The target was a four-helix bundle protein, and the design made against it was a 72-residue minibinder.

Target sequence: MGGVRKHHDLLVWQHSMELVEHIYALTHTFPRSEQFCLISQMRRAAVSVPSNIAEGAARESNLEFKHFLVIARGSLSELETQLMLADKLGFCSNTKPHMDRLEVIFALLGGLIRKLNNASSPHT

Starting binder: MRYRLTFAYRDRETGRLETRVREVDEATYNRIRAEAEAYDEDDDDANVIVIDENRNLFALPADELERILAAQ

The site lay across the target's helices. Its nonpolar residues, Leu11, Val104, Phe106, Ala107 and Leu108, sat among polar ones, including Gln14, His15, the acids Glu18, Glu21, Asp100 and Glu103, and the basic Arg101 and Lys115. All structures and outcomes here were computed, so they may not reflect real binding.

## Step 1: Arg55 to His

Given Arg55 to His, the variant was expected to fall short of the running best, then the starting design. On the binder's fourth strand, Arg55 had formed a salt bridge with target Glu103 and rested against Phe106. Histidine is shorter and mostly neutral, so it probably could not do both, though its placement was uncertain.

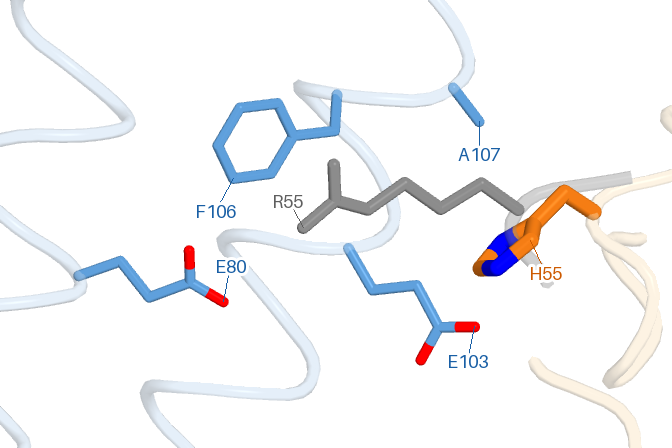
Arg55 to His near target Glu103 and Phe106, with the old side chain gray, the new one orange and target residues blue. Dashes in these pictures mark polar contacts in a single prediction; the text follows the consensus of the predictions, so the two can differ.

## Step 2: Leu17 to Val

One would have expected the Leu17 to Val variant to bind more weakly than the running best. Leu17, on the second strand, had lain against target Gln14, His15 and Glu18. Valine branches right beside the backbone, which may have fitted poorly, but there was no reliable model of the complex to check.

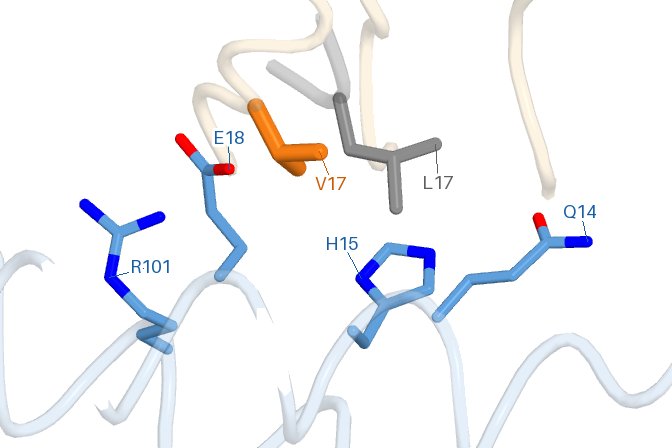
Leu17 to Val beside target Gln14, His15 and Glu18.

## Step 3: Arg55 to Lys

The Arg55 to Lys variant's predicted binding underperformed the running best. Its contacts were unresolved. Since lysine kept the positive charge, the loss suggested that arginine's reach and flat guanidinium group mattered for engaging target Glu103 and Phe106 together.

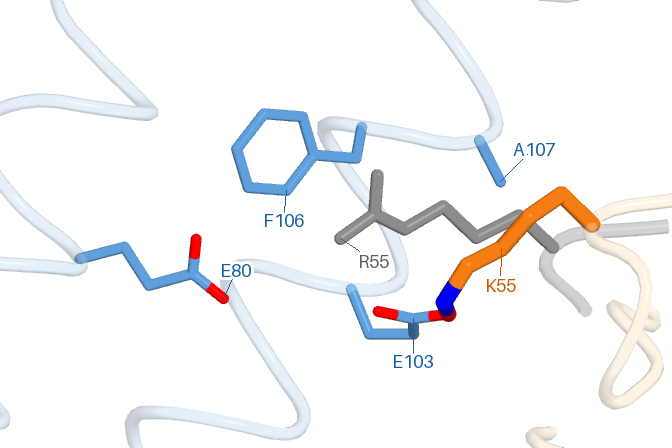
Arg55 to Lys near target Glu103 and Phe106.

## Step 4: Thr6 to Leu

The binder with Thr6 to Leu was predicted to outbind the running best, and replaced it. On the first strand, threonine had only grazed target Asp100 and Val104, whereas leucine settled against Asp100 and Glu103. The longer side chain probably filled a gap, using the carbon stems of those acids as a packing surface.

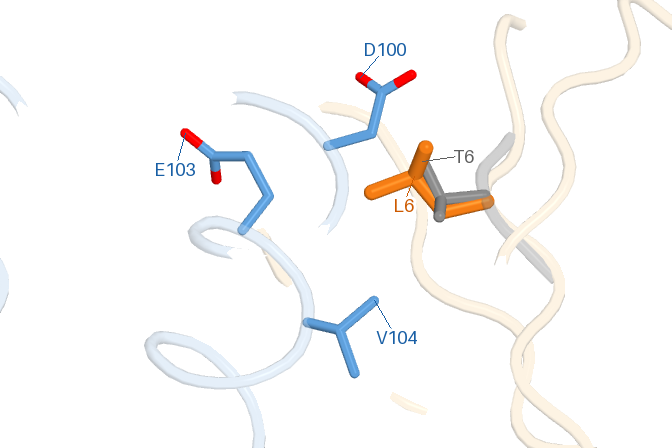
Thr6 to Leu with target Asp100, Glu103 and Val104.

## Step 5: Ile49 to Ala

With Ile49 to Ala, binding was expected to fall below that of the running best. Ile49, on the third strand, had made a hydrophobic contact with target Leu11. The variant could not be placed reliably, but a lone methyl group was probably too short to keep that contact.

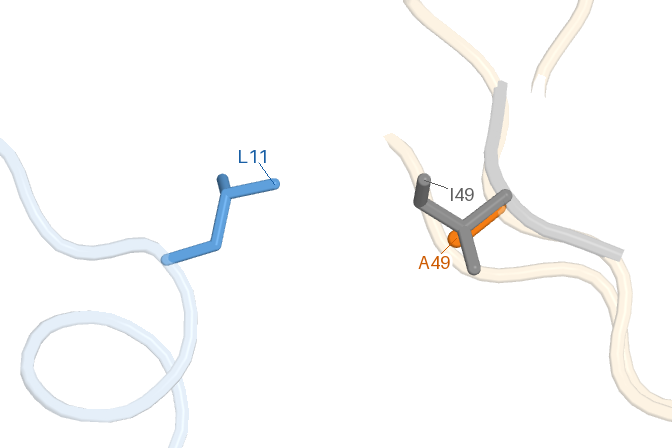
Ile49 to Ala near target Leu11, overlaid on the earlier pose.

## Step 6: Arg10 to Lys, Arg55 to Leu

Combining Arg10 to Lys with Arg55 to Leu gave far weaker predicted binding than the running best. First-strand Arg10 had hydrogen-bonded to target Gln14, and leucine could not reproduce Arg55's salt bridge to target Glu103. With both changed and no dependable structure, the blame could not be divided.

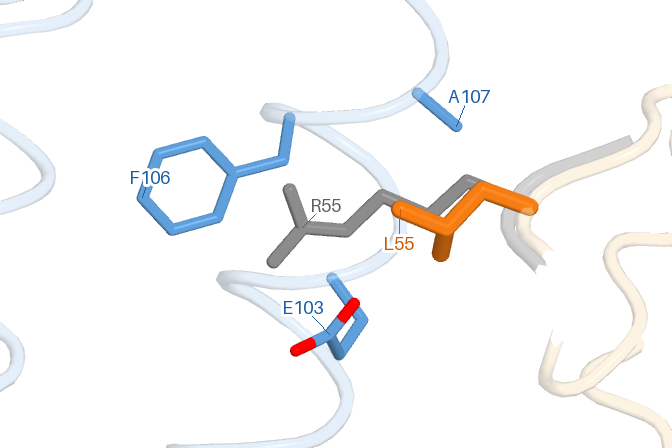
Arg55 to Leu near target Glu103, Phe106 and Ala107, overlaid on the earlier pose.

## Step 7: Glu41 to Gln, Ile51 to Trp

For Glu41 to Gln plus Ile51 to Trp, modelled binding lagged far behind the running best. Glu41, in a loop, had paired with target Lys115, while third-strand Ile51 had covered target Val104 and Ala107. Lost charge or crowding by the indole could have contributed, but the new arrangement was unclear.

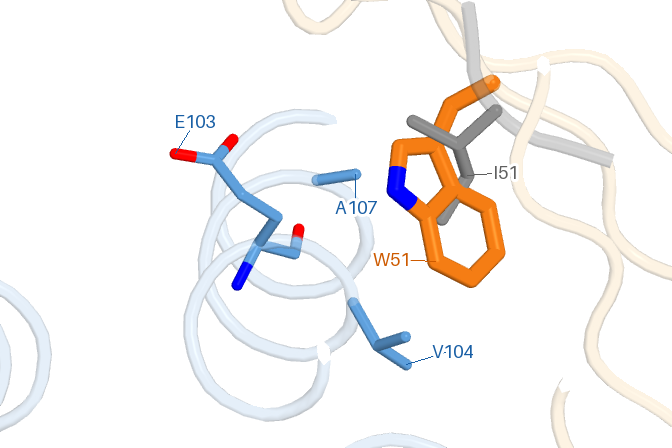
Ile51 to Trp with target Glu103, Val104 and Ala107.

## Step 8: Arg10 to His, Glu41 to Tyr

The binder with Arg10 to His and Glu41 to Tyr was predicted to underperform the running best. Histidine may not have reached target Gln14, and tyrosine had no charge to offer target Lys115. No trustworthy pose emerged to show whether either mattered.

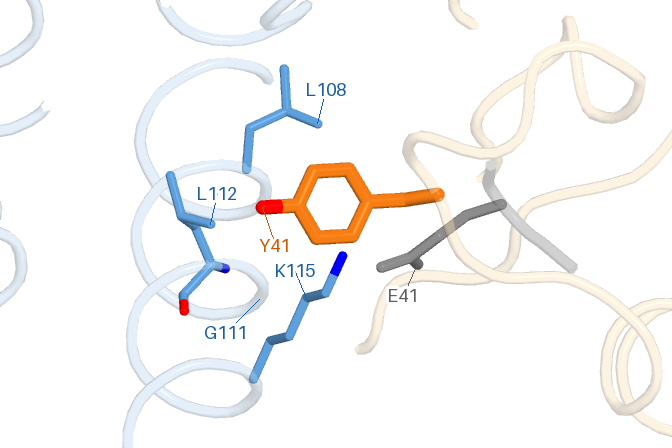
Glu41 to Tyr near target Leu108, Gly111 and Lys115.

## Step 9: Leu17 to Phe, Arg55 to Ala

Given Leu17 to Phe and Arg55 to Ala, the variant was expected to fall far short of the running best. Its geometry remained uncertain. Alanine stripped away the group that had met target Glu103 and Phe106, while a rigid ring may have been awkward in leucine's place against target Gln14, His15 and Glu18.

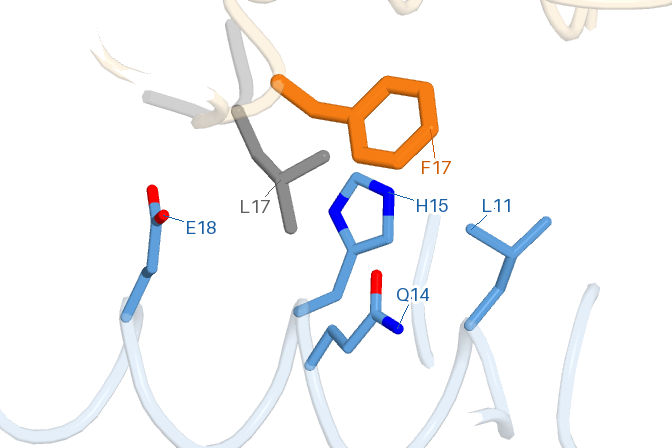
Leu17 to Phe near target Gln14, His15 and Glu18, overlaid on the earlier pose.

## Step 10: Glu41 to Asp

One would have expected the Glu41 to Asp variant to bind about as tightly as the running best, which stayed unchanged. The shorter acid gave up the salt bridge and only brushed target Lys115. That bridge apparently added little, perhaps because binder Asp42 also paired with the same lysine.

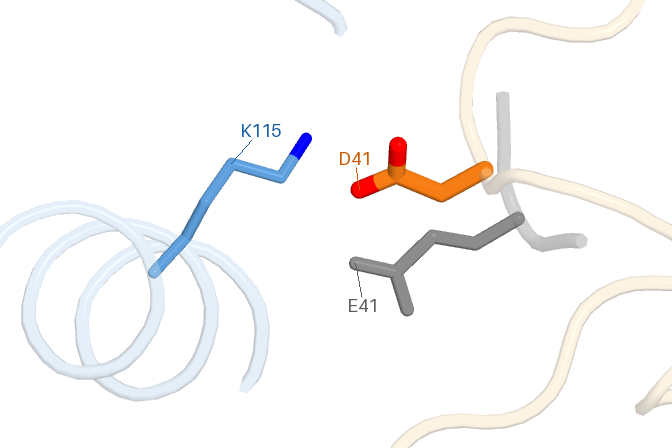
Glu41 to Asp beside target Lys115.

## Step 11: Ala8 to Leu, Arg10 to Asn

With Ala8 to Leu and Arg10 to Asn, computed binding trailed the running best. First-strand Ala8 had sat against target Val104, possibly leaving little room for leucine, and asparagine had less reach toward target Gln14. Neither explanation could be checked without a reliable pose.

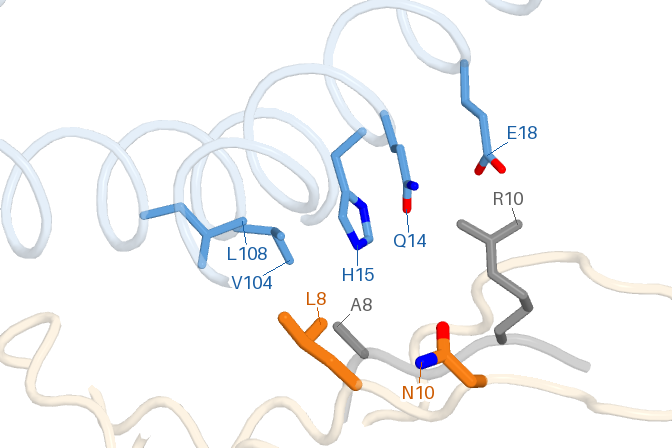
Ala8 to Leu and Arg10 to Asn near target Gln14, Val104 and Leu108.

## Step 12: Arg4 to His, Ile49 to Trp

The binder with Arg4 to His and Ile49 to Trp was modelled as weaker than the running best. Histidine probably lost first-strand Arg4's salt bridge to target Asp100, and tryptophan may have been too bulky against target Leu11. The new contacts could not be assigned.

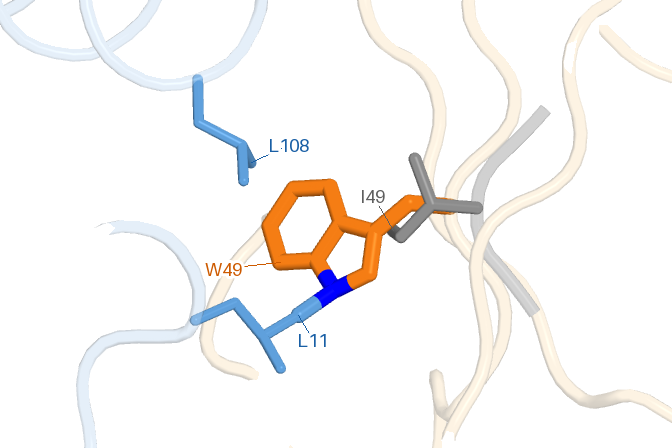
Ile49 to Trp with target Leu11 and Leu108.

## Step 13: Thr19 to Val, Ala38 to Gly

Given Thr19 to Val and Ala38 to Gly, the variant was expected to surpass the running best, and both mutations were kept. Second-strand Thr19 had skimmed target Asp100, Arg101 and Val104. Valine nestled against them, and binder Leu6 gained contact with target Val104.

Swapping a hydroxyl for a methyl plausibly suited this partly nonpolar patch. Position 38, in the binder's first helix, had no steady target contact before or after, but its contribution was not isolated.

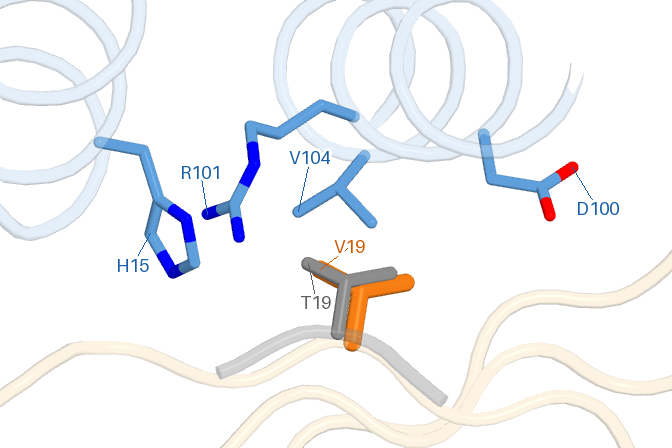
Thr19 to Val with target Asp100, Arg101 and Val104.

## Step 14: Val19 to Trp, Asp42 to Arg

One would have expected Val19 to Trp with Asp42 to Arg to bind far more weakly than the running best. Tryptophan still met target Asp100 and Val104 but traded Arg101 for His15. In the loop, charge reversal replaced the bridge to target Lys115 with a contact on Phe65.

The whole binder shifted. Its Ile49 and Ile51 reached target Leu108, but its Arg4 and Leu6 lost target Asp100, and its Asp44 approached the like-charged target Asp9. Bulk, charge or both may have displaced it.

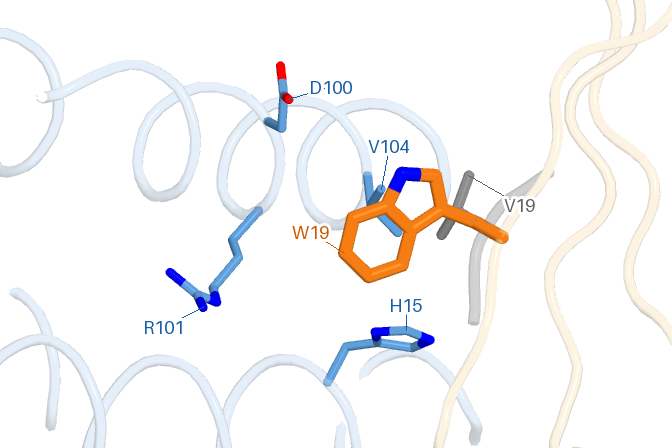
Val19 to Trp near target His15, Asp100 and Val104, with the old binder overlaid on the new pose.

## Step 15: Ile51 to Arg

The Ile51 to Arg variant's predicted binding underperformed the running best. Arginine kept target Ala107 and bridged to Glu103, but left Val104. Binder Tyr39 gained target Leu11 and Leu108, and binder Asp40 paired with target Lys115. However, binder Leu6 lost target Val104, and binder Arg55 lost target Phe106 and Ala107. The additions apparently did not repay the disrupted nonpolar packing.

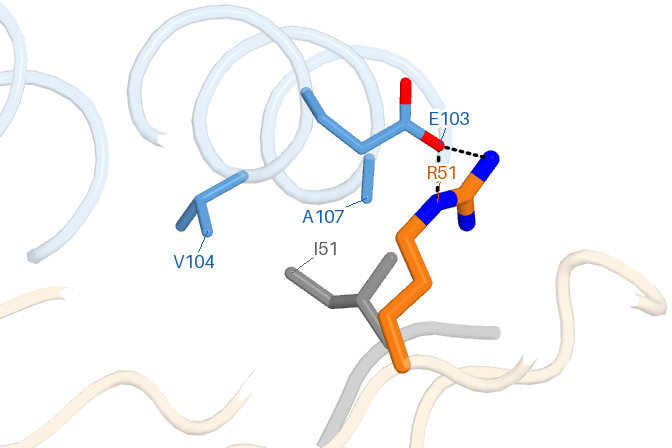
Ile51 to Arg with target Glu103, Val104 and Ala107.

## Step 16: Arg12 to Lys, Leu17 to Ala

The binder with Arg12 to Lys and Leu17 to Ala was predicted to outbind the running best, and both mutations were carried forward. Loop position 12 made no lasting target contact either way. Ala17 retained target Gln14, His15 and a backbone hydrogen bond to Arg101, but lost its packing and backbone bond with Glu18.

Binder Arg16 now lay against target Glu18 and binder Ile49 against target Leu108, while binder Val19 lost target Asp100 and binder Glu41 its bridge to target Lys115. Alanine may have made room for Arg16 in a way branched valine could not, though Lys12 may also have helped.

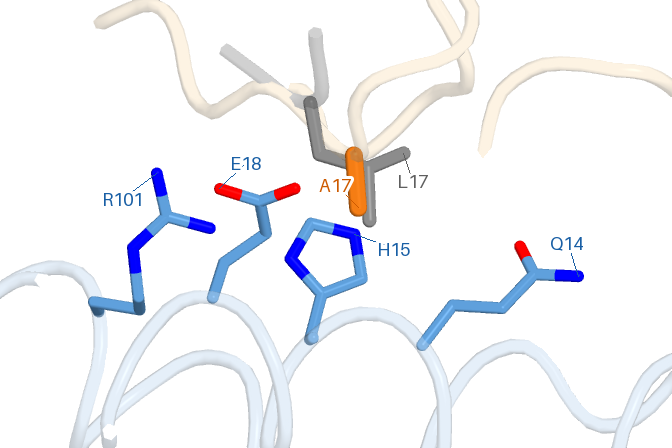
Leu17 to Ala with target Gln14, His15, Glu18 and Arg101.

## Step 17: Arg16 to Tyr

Given Arg16 to Tyr, the variant was expected to fall far below the running best. Second-strand Arg16 had formed salt bridges with target Glu18 and Glu21, whereas neutral tyrosine scarcely reached Glu18. This acidic pair appeared to need a positive partner.

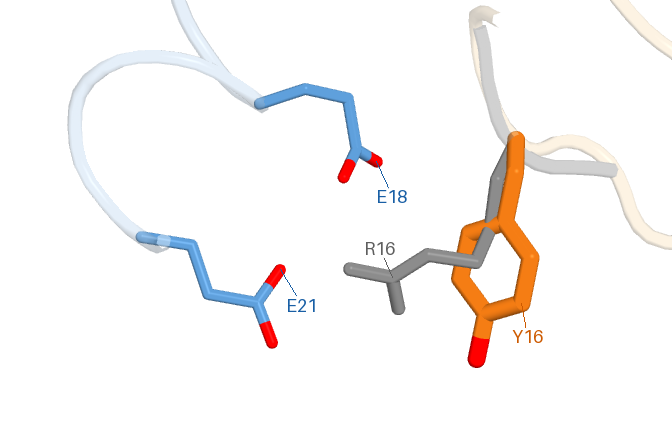
Arg16 to Tyr beside target Glu18 and Glu21.

## Step 18: Ala59 to Pro

One would have expected the Ala59 to Pro variant to bind more tightly than the running best, and it was kept. Neither residue at this fourth-strand position steadily touched the target, so contacts did not explain the gain. Proline may have stiffened the backbone in a useful shape.

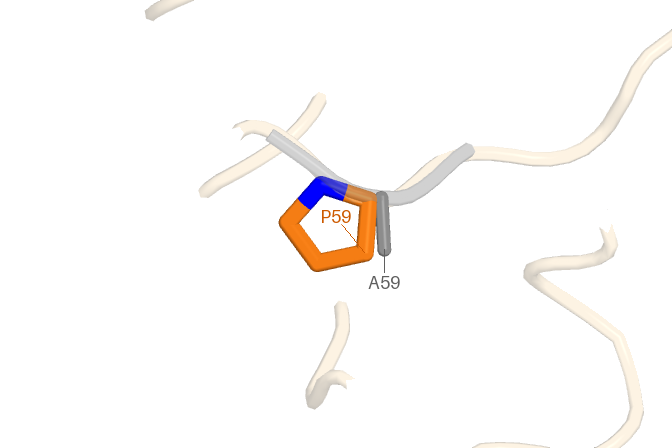
Ala59 to Pro, with no target residue close enough to draw.

## The overall best design

The overall best carried Thr6 to Leu, Arg12 to Lys, Leu17 to Ala, Thr19 to Val, Ala38 to Gly and Ala59 to Pro. It was predicted to bind far better than the start, with a confidently modelled interface.

Final binder: MRYRLLFAYRDKETGRAEVRVREVDEATYNRIRAEAEGYDEDDDDANVIVIDENRNLFPLPADELERILAAQ

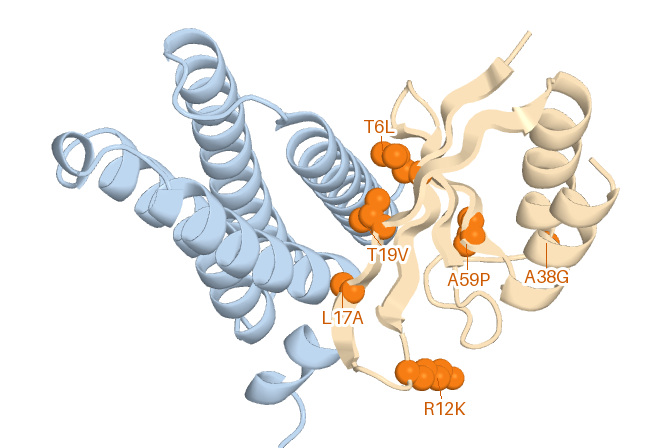
The final complex, with the target pale blue, the binder pale orange and the mutated side chains as orange spheres.

## What this target wanted

The predictions favored small to medium aliphatic side chains at the center: binder Leu6, Ala8, Val19 and Ile51 around target Val104, binder Ile51 and Leu57 on target Ala107, and binder Ile49 on target Leu11. Against target Gln14 and His15, the best design used a small Ala17, with its Arg10 also meeting Gln14.

Around that center, they favored complementary charges, most clearly binder Arg16 for target Glu18 and Glu21, and binder Arg55 for target Glu103, where even lysine fell short. Binder Arg4 and Asp42 paired with target Asp100 and Lys115, respectively, though neither was tested alone.

The predictions argued against replacing Arg16 or Arg55, trimming Ile49 to alanine, or trading Ile51's packing for a salt bridge. Large aromatics at binder positions 17, 19, 49 and 51 also looked best avoided, although each was tried only alongside another mutation.